# Design review: a minibinder for mannose-6-phosphate isomerase

The target is a cupin-superfamily mannose-6-phosphate isomerase from the Terrabacteria group.

Target sequence: MSLIPPDFDRSHVVREADAEVIGQAPTTIRLLADSSATGGALSTQRVTLTEGANGAAPHHHADSAELFYLLEGTAQLLSGDQIVTAGRGDLVVVPPNVPHAFAAAPGESADILIVITPGVERFEYFRHLERVAYGKVPPESLLDVQELYDTYFQQSEVWDATRG

Starting binder sequence: SREVIRRHIENLRDYLEELEEEDDPENDDLIEQIEDLIERLEDLLDSPDEGLSWAIEFQQILVKTIYVKEEIEERRERR

Computed backbone of the complex, before any changes:
Amino acid sequence: MSLIPPDFDRSHVVREADAEVIGQAPTTIRLLADSSATGGALSTQRVTLTEGANGAAPHHHADSAELFYLLEGTAQLLSGDQIVTAGRGDLVVVPPNVPHAFAAAPGESADILIVITPGVERFEYFRHLERVAYGKVPPESLLDVQELYDTYFQQSEVWDATRG
Amino acid sequence: SREVIRRHIENLRDYLEELEEEDDPENDDLIEQIEDLIERLEDLLDSPDEGLSWAIEFQQILVKTIYVKEEIEERRERR
């Protein structure tokens, strides 16, 4: 939390080479701009998936829309009760409270720019996920912070049937 | 890690045994779901990957486990 509001009279520039990286193949996340860098206007990250990897389990955001723009490759996305396949140049926008999940399509790779607007504290969510992945905190701990990160996990029979 | 996965499998097997002892055909869907969850957890135990893809899959399994356990408790309260 900042005691001083961000200065909006200049742009915020993040070079790809300098971005913090979470994870590694087959699921890699580059942290680009957190909510605080934009005064709450948005947060954004880039997700790179290989070999059909999952990018996120089914969930919804209560306060924010989430935008997925395909930079390369092919993704499968849950949007509500539908499965959408998206390729390079396609845009999927998920409104608040709509369940969603995403992955690279089976056997494919996907490179995705993701924007959440209004912004949420997203960098720390991904750092928390990394701590789970390396066994530093229990997997259940993400359920304890759903309101904090505006990320409410849920079940999807459609996604389960499609992915496994 | 793997010990956490094994603990979840044991817990699910206990639920499965309880439902099988109840011998109620209305629970066949829950039994099938628990068997599927155990299979998915066993696949995670065999996976060499400990990265984000592994954690995302475990998160999905955990959420579905919670849904199934809540449904079991709701059905028991109705009876």

All structures and changes in binding described here are computed predictions, and none has been measured.

## Round 1: S53D, F58L and L62I

With S53D, F58L and L62I, predicted affinity rises over the starting design. All three sit in the binder's third helix. Ser53 only grazes the target, whereas Asp53 rests against target Pro26 and Ala53 and hydrogen-bonds to target Asn54, including its backbone. Leu58 and Ile62 keep their predecessors' contact with target Pro139, though position 62 loses target Glu140. Binder Ile56 also gains target Leu129.

The aspartate's hydrogen bonds are the likeliest source of the gain, but no swap is tested alone. This design becomes the reference.

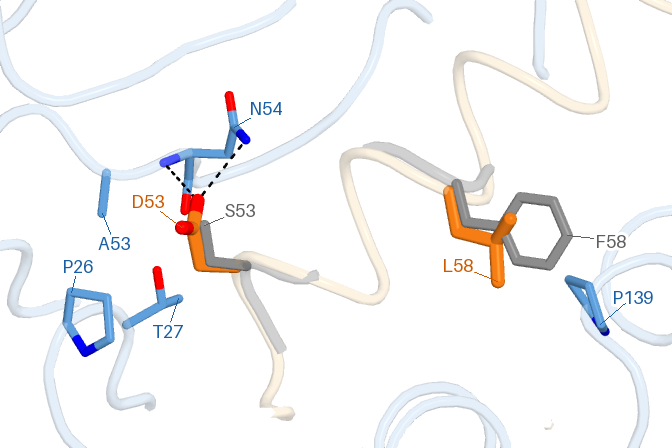
S53D and F58L with target Pro26, Thr27, Ala53, Asn54 and Pro139, showing old side chains in gray, new ones in orange and target residues in blue. In every panel, a dashed line is a polar contact in that particular model; only those that persist from model to model count as bonds in the text.

## Round 2: Y15H and A55V

Y15H and A55V leave predicted affinity about level. Position 15, in the first helix, makes no steady target contact with either side chain. In the third helix, Ala55 touches target Ala133, and the larger valine adds target Leu129 and Val132. Binder Gln60 gains a hydrogen bond to target Trp159, but binder Ile56 loses target Leu129 and binder Leu52 loses target Glu130. The valine may simply redistribute the packing. The reference stays.

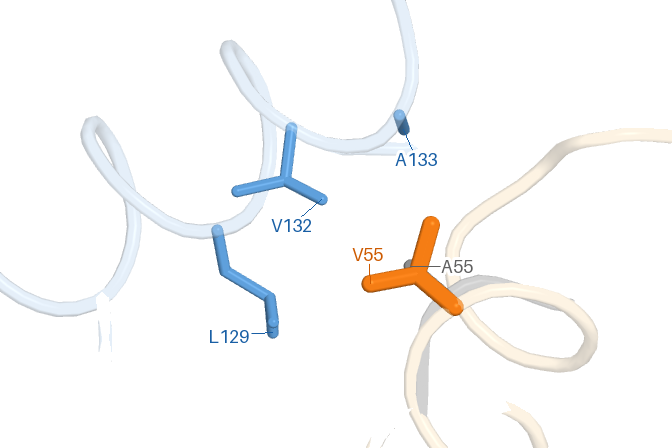
A55V with target Leu129, Val132 and Ala133.

## Round 3: I56Q, Q59L and Q60W

The design carrying I56Q, Q59L and Q60W is predicted to bind more weakly. Binder Ile56 lies along the target loop from Asn54 to Ala57. Glutamine gives up that packing for a hydrogen bond to the backbone of target Gly55, while keeping target Leu129. Binder Asp53 also loses its hydrogen bonds to target Asn54.

The other swaps add contact: Leu59 reaches target Leu143, and Trp60 spreads onto target Ala57, Trp159 and Arg163. A loosened hold on the loop plausibly outweighs these additions, and the swaps are dropped.

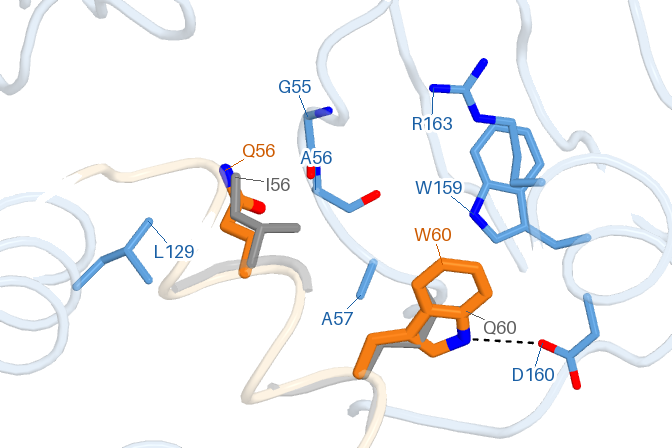
Q60W and I56Q with target Gly55, Ala56, Ala57, Leu129, Trp159, Asp160 and Arg163.

## Round 4: L52I, Q59Y and I62E

Predicted affinity falls sharply with L52I, Q59Y and I62E, and the binder can no longer be placed reliably on the target. In the reference, binder Leu52 nestles among target Ile22, Gly23, Thr27, Ile29, Leu129 and Glu130. Binder Gln59 meets target Leu142 and Phe153, and binder Ile62 meets target Pro139.

Isoleucine branches closer to the backbone than leucine, tyrosine adds bulk, and glutamate brings charge to a nonpolar contact. Any of these could hurt, but there are no trustworthy new contacts to inspect. None is kept.

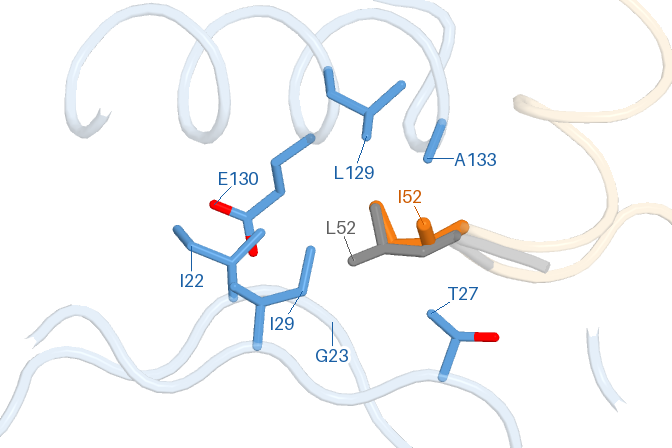
L52I with target Ile22, Gly23, Thr27, Ile29, Leu129, Glu130 and Ala133.

## Round 5: L52Y, W54K and E57Y

L52Y, W54K and E57Y lower predicted affinity. Tyr52 retains much of the leucine's site but loses target Gly23 and Glu130, and binder Ile56 comes away from target Leu129. Lys54 gives up the tryptophan's faint contact with target Ala133. Tyr57, like the glutamate before it, only skims target Asn54, and it also brushes target Gly164.

The aromatic ring may fit the leucine's site poorly, although losing Trp54 could also matter. The reference is unchanged.

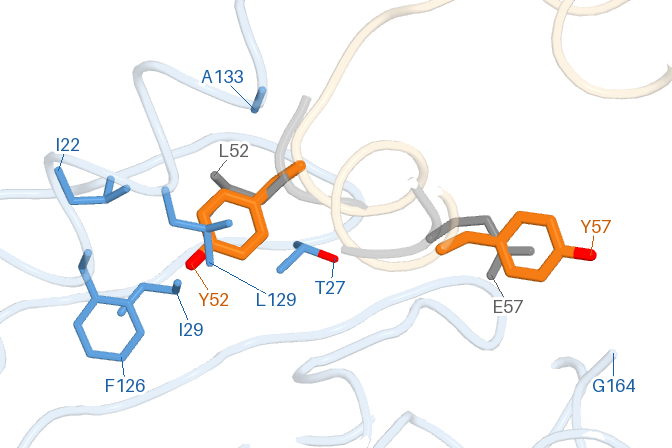
L52Y and E57Y with target Ile22, Thr27, Ile29, Phe126, Leu129, Ala133 and Gly164.

## Round 6: Y15H and Q33M

Y15H with Q33M makes no appreciable difference to predicted affinity. His15 again stays clear of the target. In the second helix, Gln33 has no steady partner, and methionine merely brushes target Glu157. The hydrogen bond from binder Gln60 to target Trp159 reappears, again without a benefit. Both swapped positions seem peripheral, and neither change is adopted.

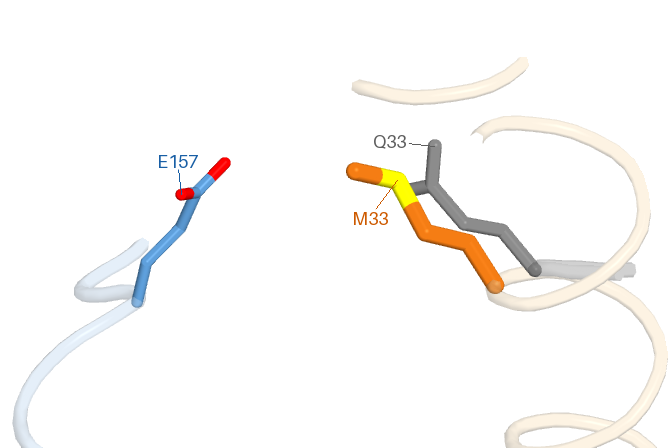
Q33M with target Glu157.

## Round 7: S1A, E50H and L52A

After S1A, E50H and L52A, the binder is predicted to bind far more weakly, and its modelled position is unreliable. In the reference, binder Ser1 and Glu50 are loop residues that hardly meet the target, Ser1 near its Gly135 and Glu50 near its Gln24 and Ala133. Binder Leu52 is much more engaged, and alanine would leave most of its nonpolar site empty. That makes L52A the main suspect, though this is an inference. All three are discarded.

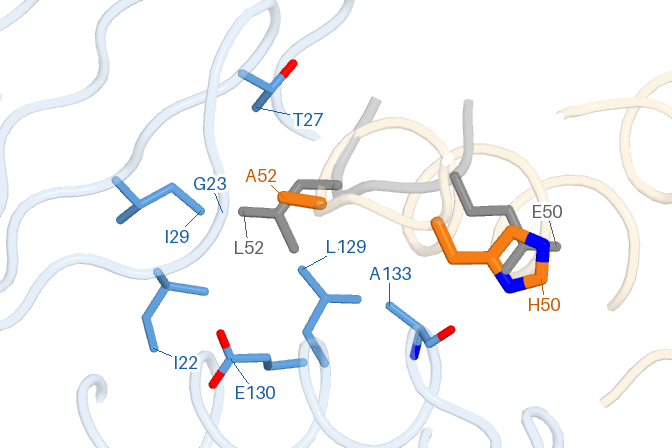
L52A and E50H with target Ile22, Gly23, Thr27, Ile29, Leu129, Glu130 and Ala133.

## Round 8: E50S and Q59I

With E50S and Q59I, the binder is predicted to bind more tightly. Ser50 loses the glutamate's slight contact with target Gln24 and still grazes target Ala133. Ile59 meets the same target residues as the glutamine, Leu142 and Phe153, but offers them a wholly nonpolar side chain. Binder Gln60 hydrogen-bonds to target Trp159, a bond that brought no gain in earlier rounds.

A better chemical match at position 59 is a reasonable explanation, though removing the charge at position 50 may contribute. Both swaps enter the new reference.

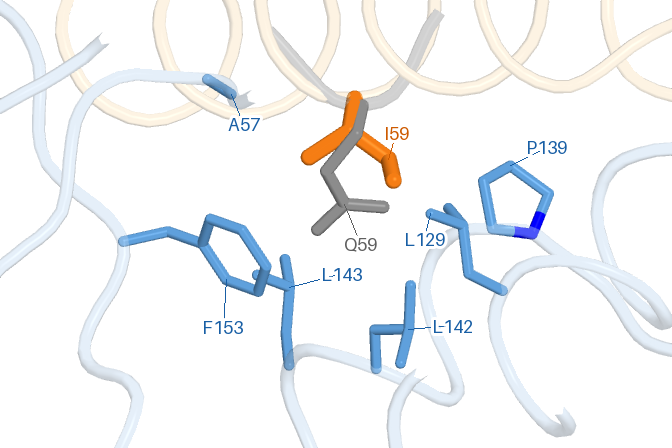
Q59I with target Ala57, Leu129, Pro139, Leu142, Leu143 and Phe153.

## Round 9: I31K and I66R

Predicted affinity holds steady under I31K and I66R. Position 31, in the second helix, has no lasting target contact before or after. In the third helix, Ile66 just reaches target Leu143, while the longer arginine lies against it, and binder Val63 joins that contact. Extra packing here appears to add little, so the reference stands.

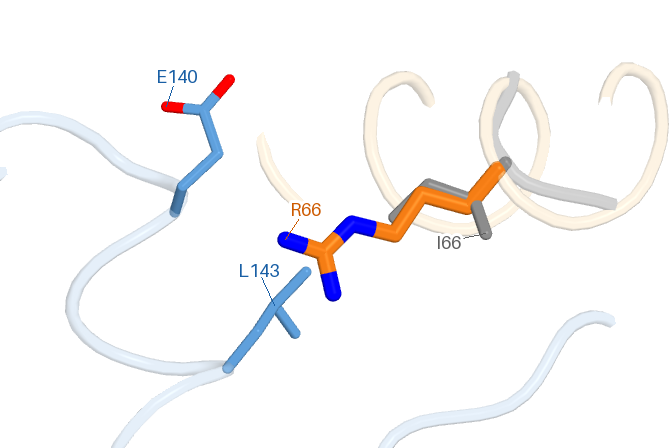
I66R with target Glu140 and Leu143.

## Round 10: L52P, L58F and Q60T

L52P, L58F and Q60T bring predicted affinity down. Pro52 keeps target Ile22, Gly23, Thr27 and Ile29 but no longer reaches target Leu129 or Glu130. The restored Phe58 meets target Pro139, as leucine does. The short Thr60 loses the hydrogen bond to target Trp159 and only skims target Ala57 and Pro58.

Binder Asp53 also loses part of its hydrogen bonding to target Asn54, perhaps because the neighbouring proline alters the backbone. New packing by binder Ala55 and Ile59 apparently cannot compensate, and the swaps are set aside.

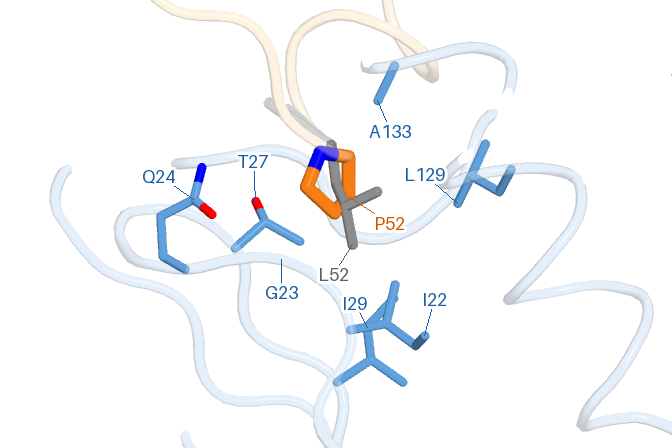
L52P with target Ile22, Gly23, Gln24, Thr27, Ile29, Leu129 and Ala133.

## Round 11: D53G, E57D and V63I

Weaker binding is predicted for D53G, E57D and V63I. Glycine gives up all of Asp53's hold on target Pro26, Ala53 and Asn54, leaving a faint touch on target Thr27. Asp57 makes its own hydrogen bond to target Asn54, and Ile63 adds target Leu143 and Gln155 to the valine's partners. Elsewhere, binder Gln60 loses target Trp159 and binder Ile62 loses target Pro139.

The result fits round 1 in suggesting that Asp53 matters, although glycine may also destabilize the helix. The reference is retained.

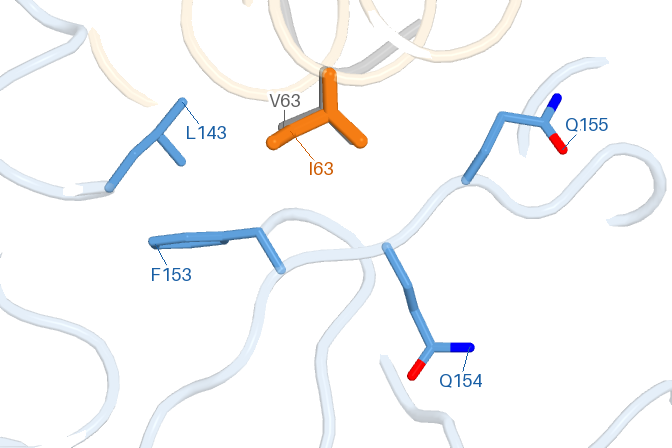
V63I with target Leu143, Phe153, Gln154 and Gln155.

## Round 12: V4L and D49N

V4L and D49N have essentially no effect on predicted affinity. In the first helix, Leu4 rests on target Pro139 just as valine does. In the loop before the third helix, Asp49 has no steady partner and asparagine only grazes target Pro26. These conservative swaps change little at the interface and are not carried forward.

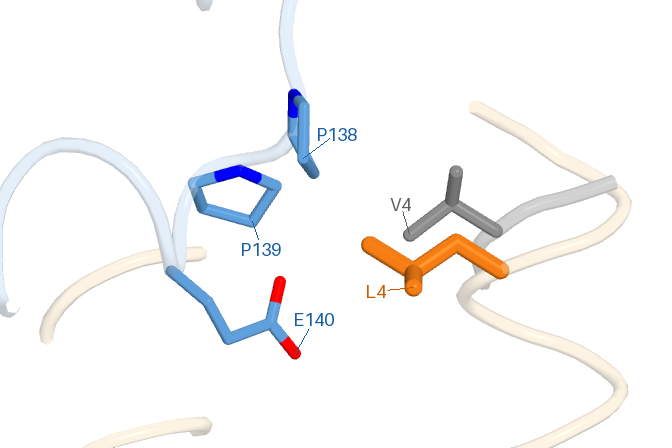
V4L with target Pro138, Pro139 and Glu140.

## Round 13: R40K and I59S

Predicted affinity falls with R40K and I59S. Binder Arg40, in the second helix, forms a salt bridge with target Asp160, which the shorter lysine fails to keep despite its charge. Small, polar Ser59 loses target Phe153 and makes only glancing contact with target Val132, Pro139 and Leu142. Nearby, binder Gln60 loses target Trp159 and binder Val63 loses target Gln154.

Either the missing salt bridge or the underfilled nonpolar site could explain the decline. The reference keeps Arg40 and Ile59.

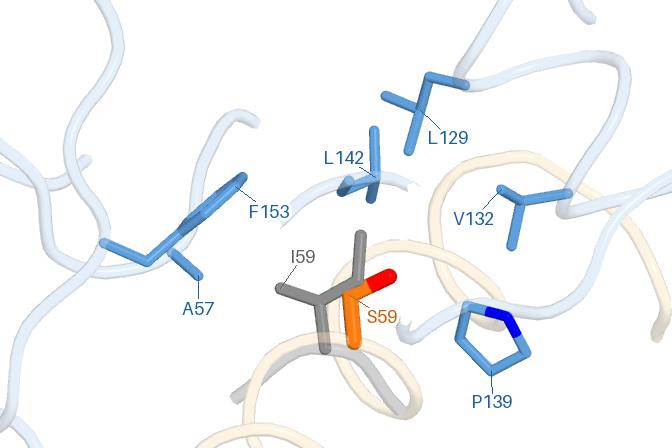
I59S with target Ala57, Leu129, Val132, Pro139, Leu142 and Phe153.

## Round 14: H8L, Q33M and E39R

H8L, Q33M and E39R give about the same predicted affinity as the reference. Leucine cannot make the hydrogen bond from binder His8 to target Glu140 and finds no other partner. Met33 again brushes target Glu157, and position 39 stays off the target with either charge. The backbone of binder Asp53 also loses its hydrogen bond to target Asn54. Neither lost bond seems essential, and the reference remains.

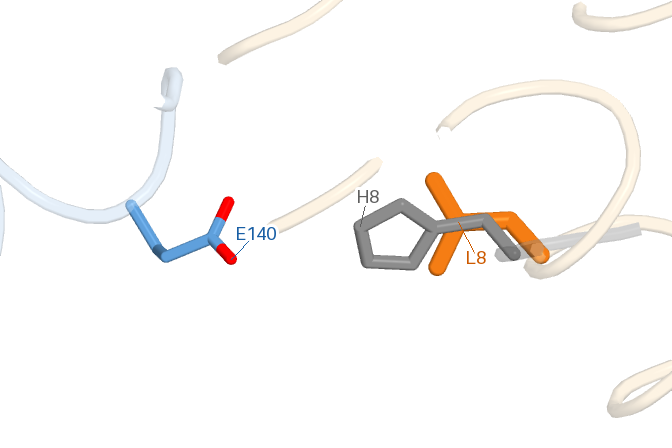
H8L with target Glu140.

## Round 15: D14R, Q60N and I66R

With D14R, Q60N and I66R, predicted affinity scarcely moves. Position 14, in the first helix, has no steady target contact either way. Asn60 trades the glutamine's contacts with target Ala57, Pro58 and Trp159 for a hydrogen bond to target Asp160. Arg66 and binder Val63 meet target Leu143, as in round 9. The shorter amide at position 60 seems an even exchange, and no swap is adopted.

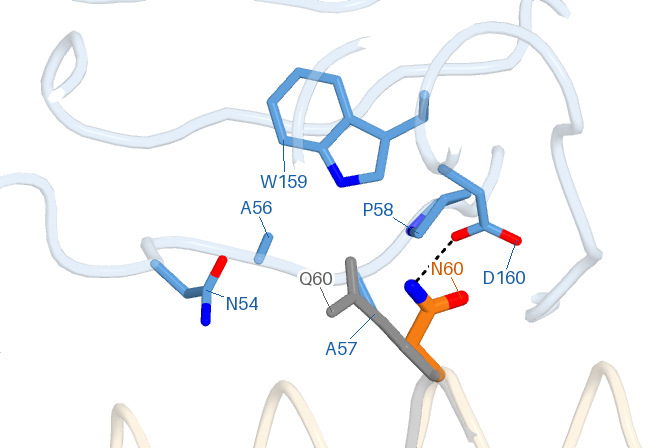
Q60N with target Asn54, Ala56, Ala57, Pro58, Trp159 and Asp160.

## Round 16: V4A and Q60N

The binder with V4A and Q60N is predicted to bind about as tightly as the reference. Ala4 is too short to keep the valine's contact with target Pro139, and Asn60 again hydrogen-bonds to target Asp160. This suggests that the contact at position 4 is dispensable and that position 60 accepts either amide. The reference does not change.

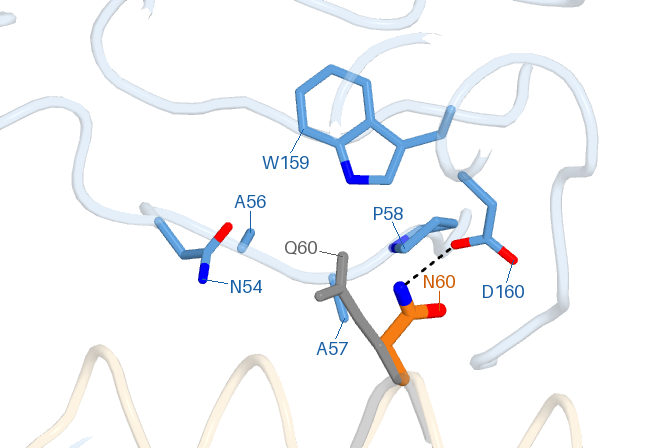
Q60N with target Asn54, Ala56, Ala57, Pro58, Trp159 and Asp160.

## The resulting design

The best design overall comes from round 8 and carries E50S, S53D, F58L, Q59I and L62I. It is predicted to bind more tightly than the starting design, and its interface is modelled with confidence.

Final binder sequence: SREVIRRHIENLRDYLEELEEEDDPENDDLIEQIEDLIERLEDLLDSPDSGLDWAIELIQIIVKTIYVKEEIEERRERR

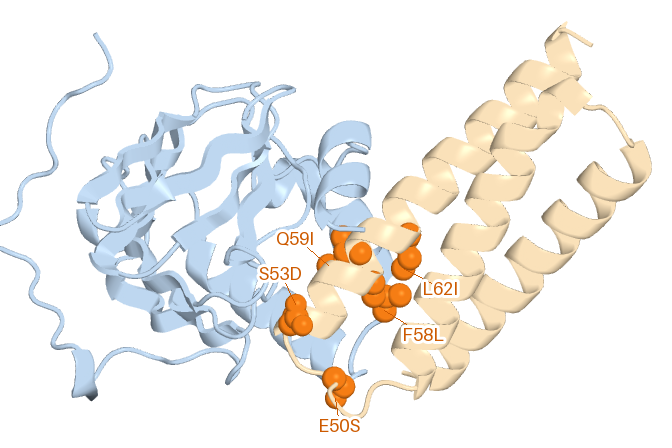
The whole final complex, with the target in pale blue, the binder in pale orange and side chains that differ from the start as orange spheres.

## What the target wants

The predictions favor an interface carried by the binder's third helix, though swaps always come in groups and individual roles are inferred. They favor leucine at binder position 52, among target Ile22, Thr27, Ile29 and Leu129, and aspartate at 53, hydrogen-bonded to target Asn54. Isoleucine suits position 56, along the target's Asn54 loop, and position 59, against target Leu142 and Phe153. Nonpolar side chains at 58 and 62 cover target Pro139. Glutamine or asparagine serves at 60, near target Trp159 and Asp160, and binder Arg40 and Lys64 form salt bridges with that aspartate.

The predictions argue against replacing binder Leu52, since every design that does so fares worse. They also counsel against glycine at 53, glutamine at 56, serine or tyrosine at 59, and charge at 62. Swaps in the first helix change little, and added contacts at binder positions 55, 63 and 66 bring no predicted gain in the combinations tried.